# A nanobody on the helical face of a bacterial toxin

The starting nanobody covered a helical surface of its target, a toxin from Gammaproteobacteria, where aliphatic side chains and a tyrosine lay among charged and polar residues.

Target sequence: MTDNTFKLRPKAEADLVSIYQFSLREWGADKAEAYIREINEAFLTLVNNKTLGSDRSYVRPSLRAYYVGSHVVFYKPTVYGVAVIRVLHQSMDYVRHL

Starting nanobody: QLQLVETGGGLVKPGGSLRLSCVVSGFPVLLFVMAWVRQAPGKELEWVSSIKAILGTTYYEDSVKGRFTISTDNAKNTLYLQMSSLKPEDTAVYYCARSRGGGDEYDYWGQGTQVTVSS

Predicted starting complex, target first:
């Protein structure tokens, strides 16, 4: 039986820190925490349904994208679940930032 | 600059209570697995408790279950350890630390705060 979990790559960790810090400044602690929990729930959803996101393999092999809030979760399905590559604002040029 | 600073240690009688605090700068405690680890005189480091604040889950070493409570105040970026029913065996330097990947490796540590439980 495979472990179903997600792992954040270092840049994805940094993305979340930045999102939290921005959200804290703009909306305060309660809304910032709620937003981060929403993104974390998206990670758990993807672990349970690895193909739910849109195919982005034309950018990188196996890459998929899933929208949550104002951000896009870029991830790859793995044997253990999913690897979260980046979490970028939906307005960003993700090809340039991946 | 990443910094973890523990406070709240001291001398307390058996059966007493203390609350340790760890103020964190440079990263939000909400996003990482945080831990308390202690070292008694002449002994190796012993994991005490961990928290995944974003999931709301807590973990405790068997000998402290029911006596210690780990928590965070995410707005103050602070980790706590509420200790009650303290025993002489709890005497140690207590460190807060950030877990690497949620395991037993830690990449950032505080300087520690001394807890002494004695009559």
């Amino acid at each position: 039986m495979t472990d179903n979990t997600f792992k954040l790559r270092p840049k994805a960790e940094a993305d979340l820190v930045s999102i939290y810090q921005f959200s804290l400044r703009e909306w305060g602690a309660d809304k910032a925490e709620a937003y981060i929990r929403e993104i974390n729930e998206a990670f758990l959803t993807l672990v349970n349904n690895k193909t739910l996101g849109s195919d982005r393999s034309y950018v990188r092999p196996s890459l998929r994208a899933y929208y949550v809030g104002s951000h896009v979760v870029f991830y790859k399905p793995t044997v253990y679940g999913v690897a979260v590559i980046r979490v970028l604002h939906q307005s960003m040029d993700y090809v340039r930032h991946l | 600059q990443l910094q973890l600073v523990e406070t709240g240690g001291g001398l307390v009688k058996p059966g007493g209570s203390l609350r340790l605090s760890c103020v964190v700068s440079g990263f939000p405690v909400l996003l990482f697995v945080m831990a308390w680890v202690r070292q008694a005189p002449g002994k190796e480091l012993e994991w005490v408790s961990s928290i995944k604040a974003i999931l709301g889950t807590t973990y405790y070493e068997d000998s402290v279950k029911g006596r210690f409570t780990i928590s965070t105040d995410n707005a103050k970026n602070t980790l706590y350890l509420q200790m009650s029913s303290l025993k002489p065996e709890d005497t140690a330097v207590y460190y807060c630390a950030r877990s690497r990947g949620g395991g037993d490796e830690y990449d950032y540590w505080g300087q520690g705060t001394q807890v002494t439980v004695s009559s």

Numbering runs sequentially along each chain, not by an antibody scheme. The binder's CDR1 loop laid Pro28, Leu30, Leu31 and Phe32 across target Leu16, Val17, Tyr20, Glu33 and Ile36. In CDR2, Ile54 lay against target Ile36 and Asn40, while framework Asn74 hydrogen-bonded to target Glu33.

Structures and outcomes alike were computed, with nothing measured at the bench. Each variant was built from and compared with the template, meaning the best design up to that point.

## 1. I54M

The CDR2 change I54M was predicted to weaken binding. Binder Ile54 had touched target Ile36 and Asn40, with its backbone hydrogen-bonded to Arg37. The variant could not be placed reliably, perhaps because the longer, more flexible methionine fitted poorly against the helix.

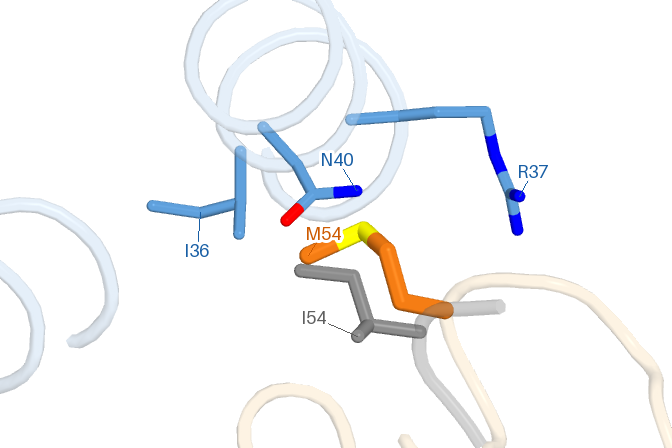
I54M is shown with target Ile36, Arg37 and Asn40, the old side chain in gray, the new in orange and target residues in blue. In every panel, a dashed line is a polar contact in that particular model; some don't hold up in repeat predictions, and the text doesn't count them.

## 2. L30F

With L30F in CDR1, predicted affinity was about the same, and the template stood. Phenylalanine kept leucine's contacts with target Tyr20, Glu33 and Ile36 and also reached Arg37, suggesting room for a larger hydrophobic group but little reward for it.

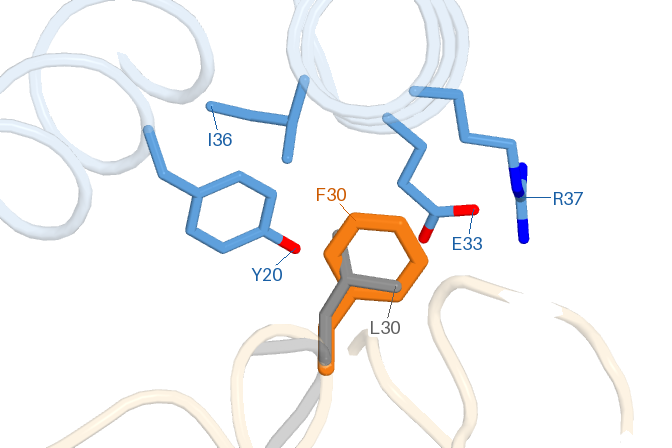
L30F appears beside target Tyr20, Glu33, Ile36 and Arg37.

## 3. F32K

F32K made the modelled interaction weaker. The binder's CDR1 ring had rested on target Val17, and no dependable arrangement emerged with lysine. A flexible, charged chain was probably a poor partner for valine's methyl groups.

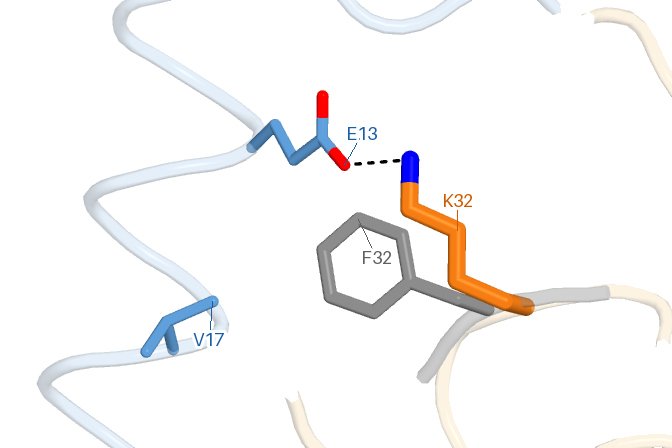
F32K is drawn with target Glu13 and Val17.

## 4. V29I

V29I left predicted binding essentially unchanged and was not kept. Neither side chain made steady contact with the toxin from this CDR1 position, so the extra carbon presumably had nothing to engage.

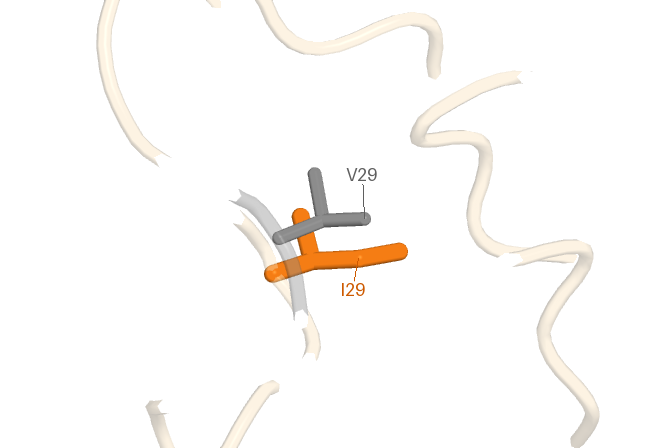
V29I is shown with no target residue near enough to draw.

## 5. L31A

After L31A, the modelled interface deteriorated. Leu31 of CDR1 had nestled among target Leu16, Val17 and Ile36. The variant's placement was uncertain, but a lone methyl group would be expected to leave much of this hydrophobic patch uncovered.

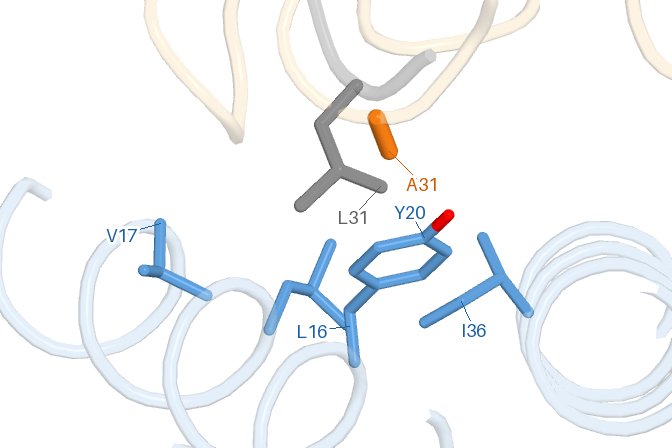
L31A appears with target Leu16, Val17, Tyr20 and Ile36.

## 6. F32N

F32N lowered predicted affinity. As with lysine, replacing the binder ring that covered target Val17 left no trustworthy model of the complex. Both results suggested that this position needed a broad nonpolar face.

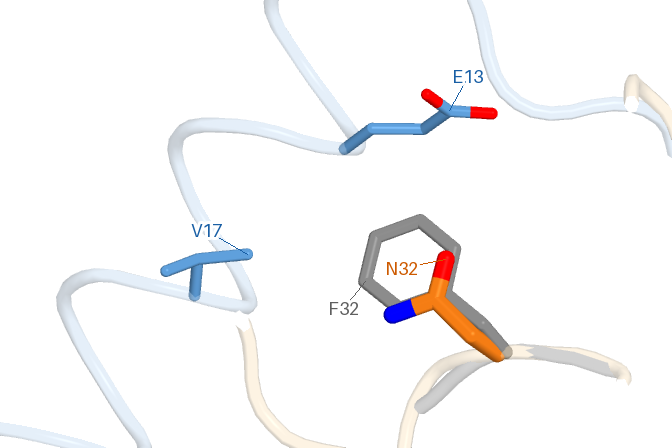
The F32N variant is laid onto the template's pose beside target Glu13 and Val17.

## 7. G101N

In CDR3, G101N was predicted to weaken binding. Binder Gly101 had no persistent target contact and the variant had no clear pose, so contacts did not explain the result. The loop may have needed a backbone conformation that glycine adopts more easily.

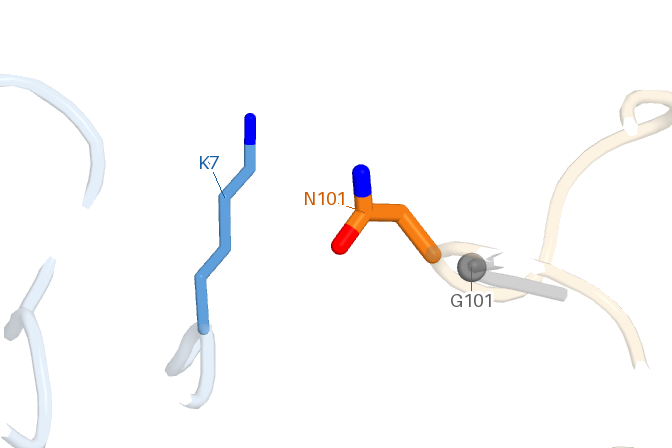
G101N is drawn near target Lys7.

## 8. L30S

The modelled interaction of the L30S variant was weaker. Binder Leu30 had lain against target Tyr20, Glu33 and Ile36, whereas serine gave no reliable pose. Since phenylalanine had been tolerated, hydrophobic bulk seemed to matter more here than exact shape.

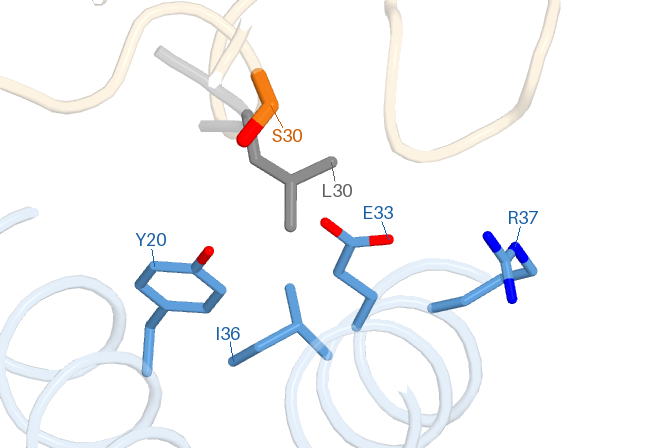
L30S is shown among target Tyr20, Glu33, Ile36 and Arg37.

## 9. L55V

With L55V in CDR2, predicted affinity was lower. Leucine had only grazed target Arg37 and Asn40, and the variant's position was unresolved. Such slight contacts explained little, although valine's branching next to the backbone may have disturbed the loop.

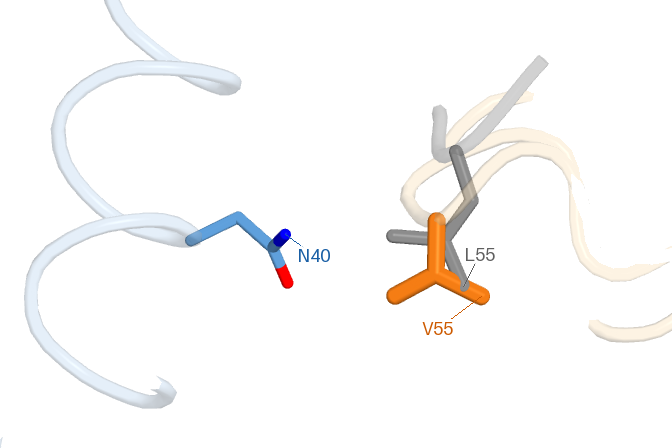
L55V appears next to target Asn40.

## 10. I54P

I54P caused the modelled interface to deteriorate. Isoleucine's packing against target Ile36 and Asn40 and its backbone bond to Arg37 gave way to an uncertain pose. Proline restricts the backbone and lacks an amide hydrogen, either of which could have reshaped CDR2.

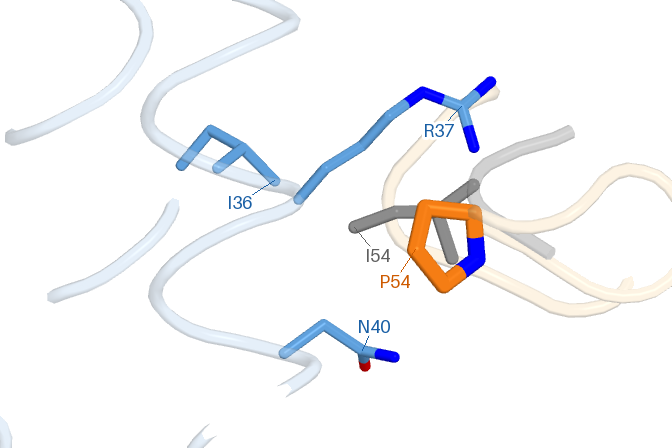
I54P is drawn with target Ile36, Arg37 and Asn40.

## 11. L31V

L31V was predicted to weaken binding. No firm pose showed whether valine could reach leucine's partners, target Leu16, Val17 and Ile36. Hydrophobic character alone was apparently insufficient when the side chain was a carbon shorter.

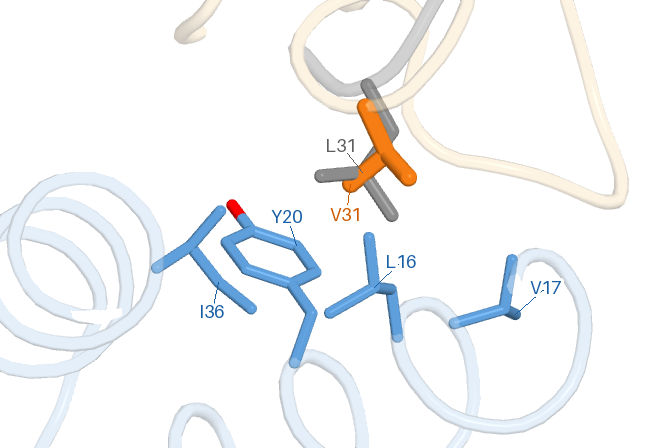
L31V is shown beside target Leu16, Val17, Tyr20 and Ile36.

## 12. L31D

With L31D, the modelled interaction became far weaker. The complex could not be predicted with confidence, but the old pose would have pressed a carboxylate against target Leu16, Val17 and Ile36. Removing water from a charge without supplying a polar partner was the likely cost.

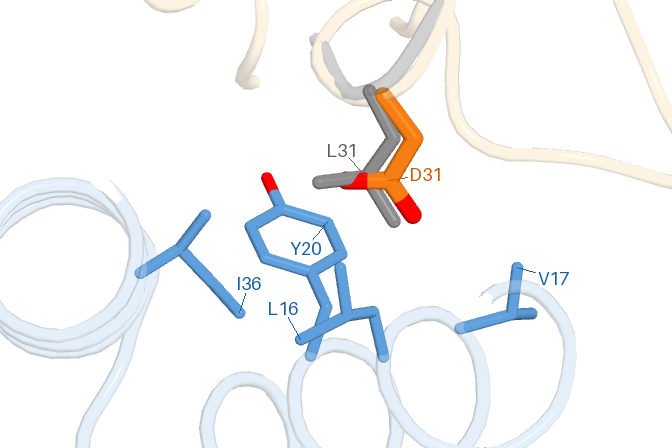
The L31D variant is laid onto the template's pose with target Leu16, Val17, Tyr20 and Ile36.

## 13. L31Y

L31Y gave a much lower predicted affinity, again without a settled pose. Tyrosine's rigid, hydroxyl-tipped ring probably did not fit among target Leu16, Val17 and Ile36. Smaller, charged and larger replacements had all fallen short, implying a site closely matched to leucine.

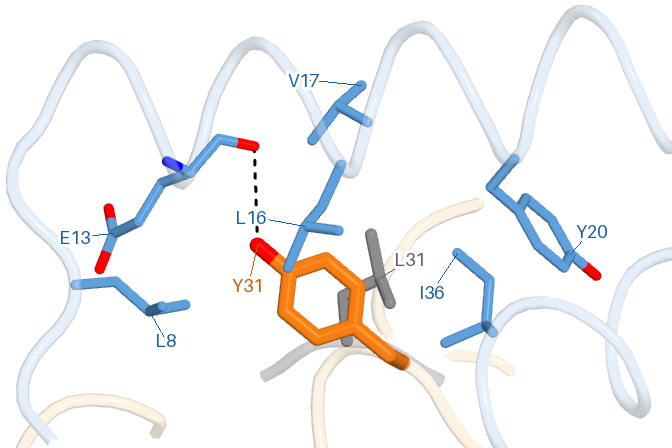
L31Y appears with target Leu8, Glu13, Leu16, Val17, Tyr20 and Ile36.

## 14. K52N

The CDR2 change K52N made the modelled interaction far stronger, and this variant became the template. Neither lysine nor asparagine held a steady target contact, but the nanobody shifted. Binder Leu31 exchanged target Leu16 for Tyr20, binder Ile54 reached target Glu33, and Arg100 of CDR3 formed a backbone-to-backbone hydrogen bond with Leu8 in a target strand. The benefit therefore seemed indirect, arising from a pose that engaged the strand as well as the helices.

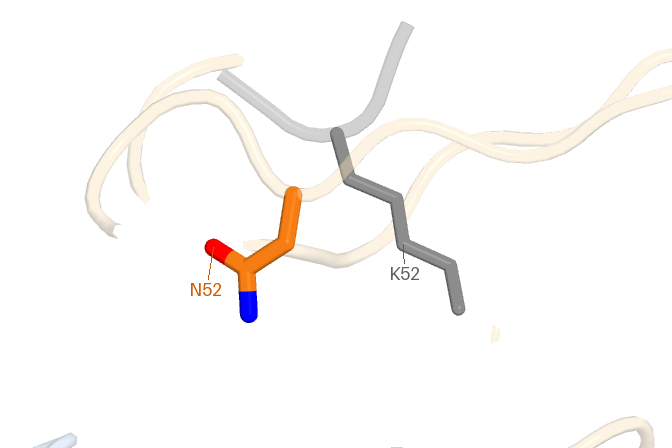
K52N is shown with no target residue close enough to include.

## 15. I54A

With I54A the modelled interface improved, and the change was carried forward alongside Asn52. Isoleucine had touched target Glu33, Ile36, Arg37 and Asn40, with a backbone hydrogen bond to Arg37, whereas alanine kept only Asn40. Elsewhere, binder Leu30, Leu31 and Leu55 gained contacts with target Ile36, Leu16 and Glu41 respectively, while binder Phe32 lost target Val17.

A small side chain may have let its neighbours settle closer, without methionine's length or proline's constraint. Those two had, however, been tried on the earlier template.

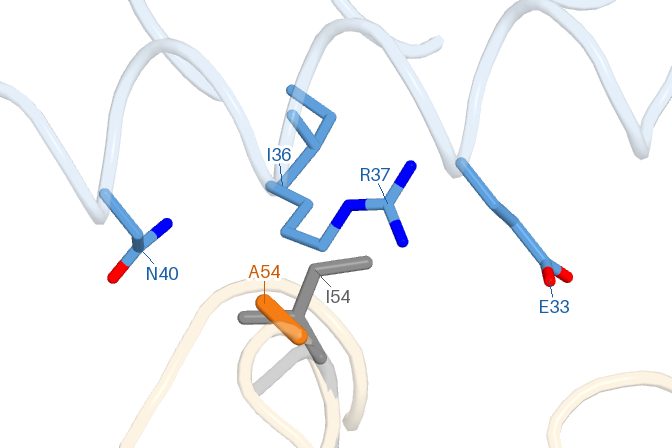
I54A is drawn with target Glu33, Ile36, Arg37 and Asn40.

## 16. F32Y

F32Y made no appreciable difference to predicted affinity, so the template kept phenylalanine. The ring's partners changed from target Leu8 and Glu13 to Glu13 and Val17. Binder Leu55 reached target Phe6, and the backbone of binder Gly101 bonded to target Leu8 and Glu13. However, the newly gained contacts of binder Leu30 and Leu31 disappeared, as did a salt bridge from binder Arg98 to target Glu13. Gains and losses apparently balanced.

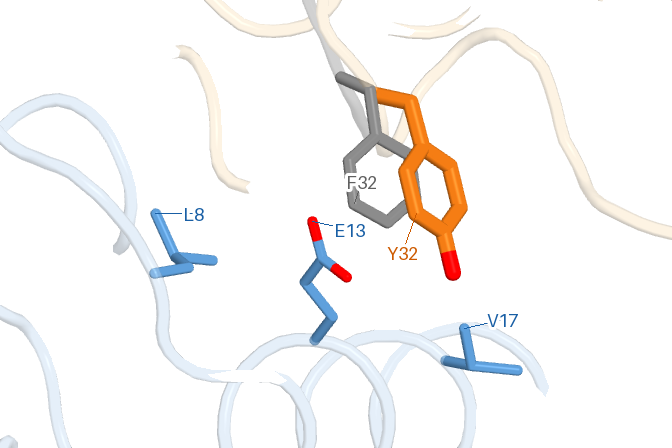
F32Y appears beside target Leu8, Glu13 and Val17.

## 17. N52R

N52R was predicted to strengthen binding and was kept. Asparagine had merely brushed target Asn40, whereas arginine lay against target Phe6 and hydrogen-bonded to its backbone. Its long chain and hydrogen-donating guanidinium group plausibly suited this strand. Charge alone seemed an unlikely explanation, since lysine had made no steady contact in the starting pose.

Binder Phe32 regained target Val17, and binder Leu55 met target Phe6. In CDR3, Gly101 replaced Arg100 as the backbone partner of target Leu8, while Gly102 lost its backbone bond to target Phe6 and Arg98 its salt bridge to target Glu13.

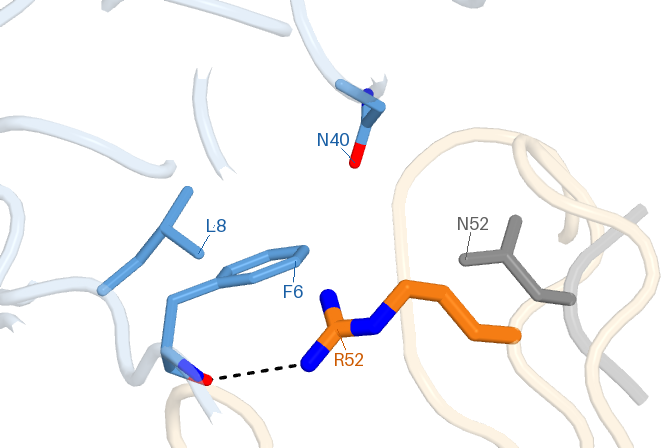
N52R is shown with target Phe6, Leu8 and Asn40.

## What the predictions favored

The best design carried K52R/I54A relative to the start, with far higher predicted affinity and a confidently modelled interface.

Final nanobody: QLQLVETGGGLVKPGGSLRLSCVVSGFPVLLFVMAWVRQAPGKELEWVSSIRAALGTTYYEDSVKGRFTISTDNAKNTLYLQMSSLKPEDTAVYYCARSRGGGDEYDYWGQGTQVTVSS

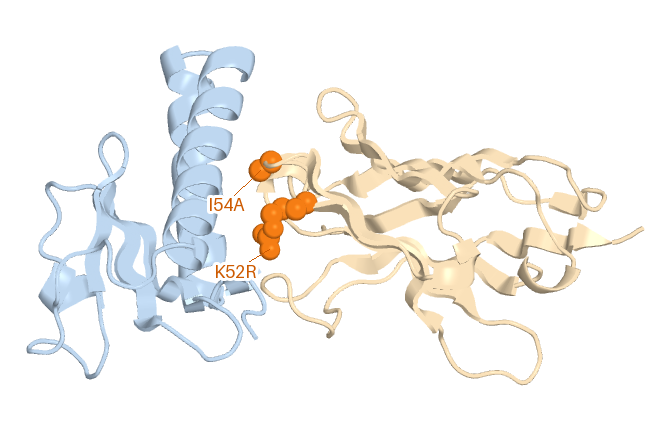
The whole final complex is shown with the target pale blue, the binder pale orange and the side chains that differ from the start as orange spheres.

On the toxin's helices, the predictions favored a hydrophobic CDR1. Binder position 31 was the most exacting, preferring leucine against target Leu16, Val17, Tyr20 and Ile36. Binder position 30 accepted leucine or phenylalanine, and position 32 phenylalanine or tyrosine. Binder Pro28 also covered target Tyr20 but was never varied.

In CDR2, they favored arginine at 52 to reach the target strand, alanine at 54 beside target Asn40, and leucine at 55, which ended against target Phe6, Asn40 and Glu41. In CDR3, glycine was preferred at 101, where its backbone finally bonded to target Leu8 and Glu13.

The changes to avoid, all judged on the starting binder, were serine at 30, smaller, charged or aromatic residues at 31, lysine or asparagine at 32, methionine or proline at 54, valine at 55 and asparagine at 101. Overall, the models preferred well-fitted nonpolar packing on the helices, joined to hydrogen bonds with the backbone of the neighbouring strand.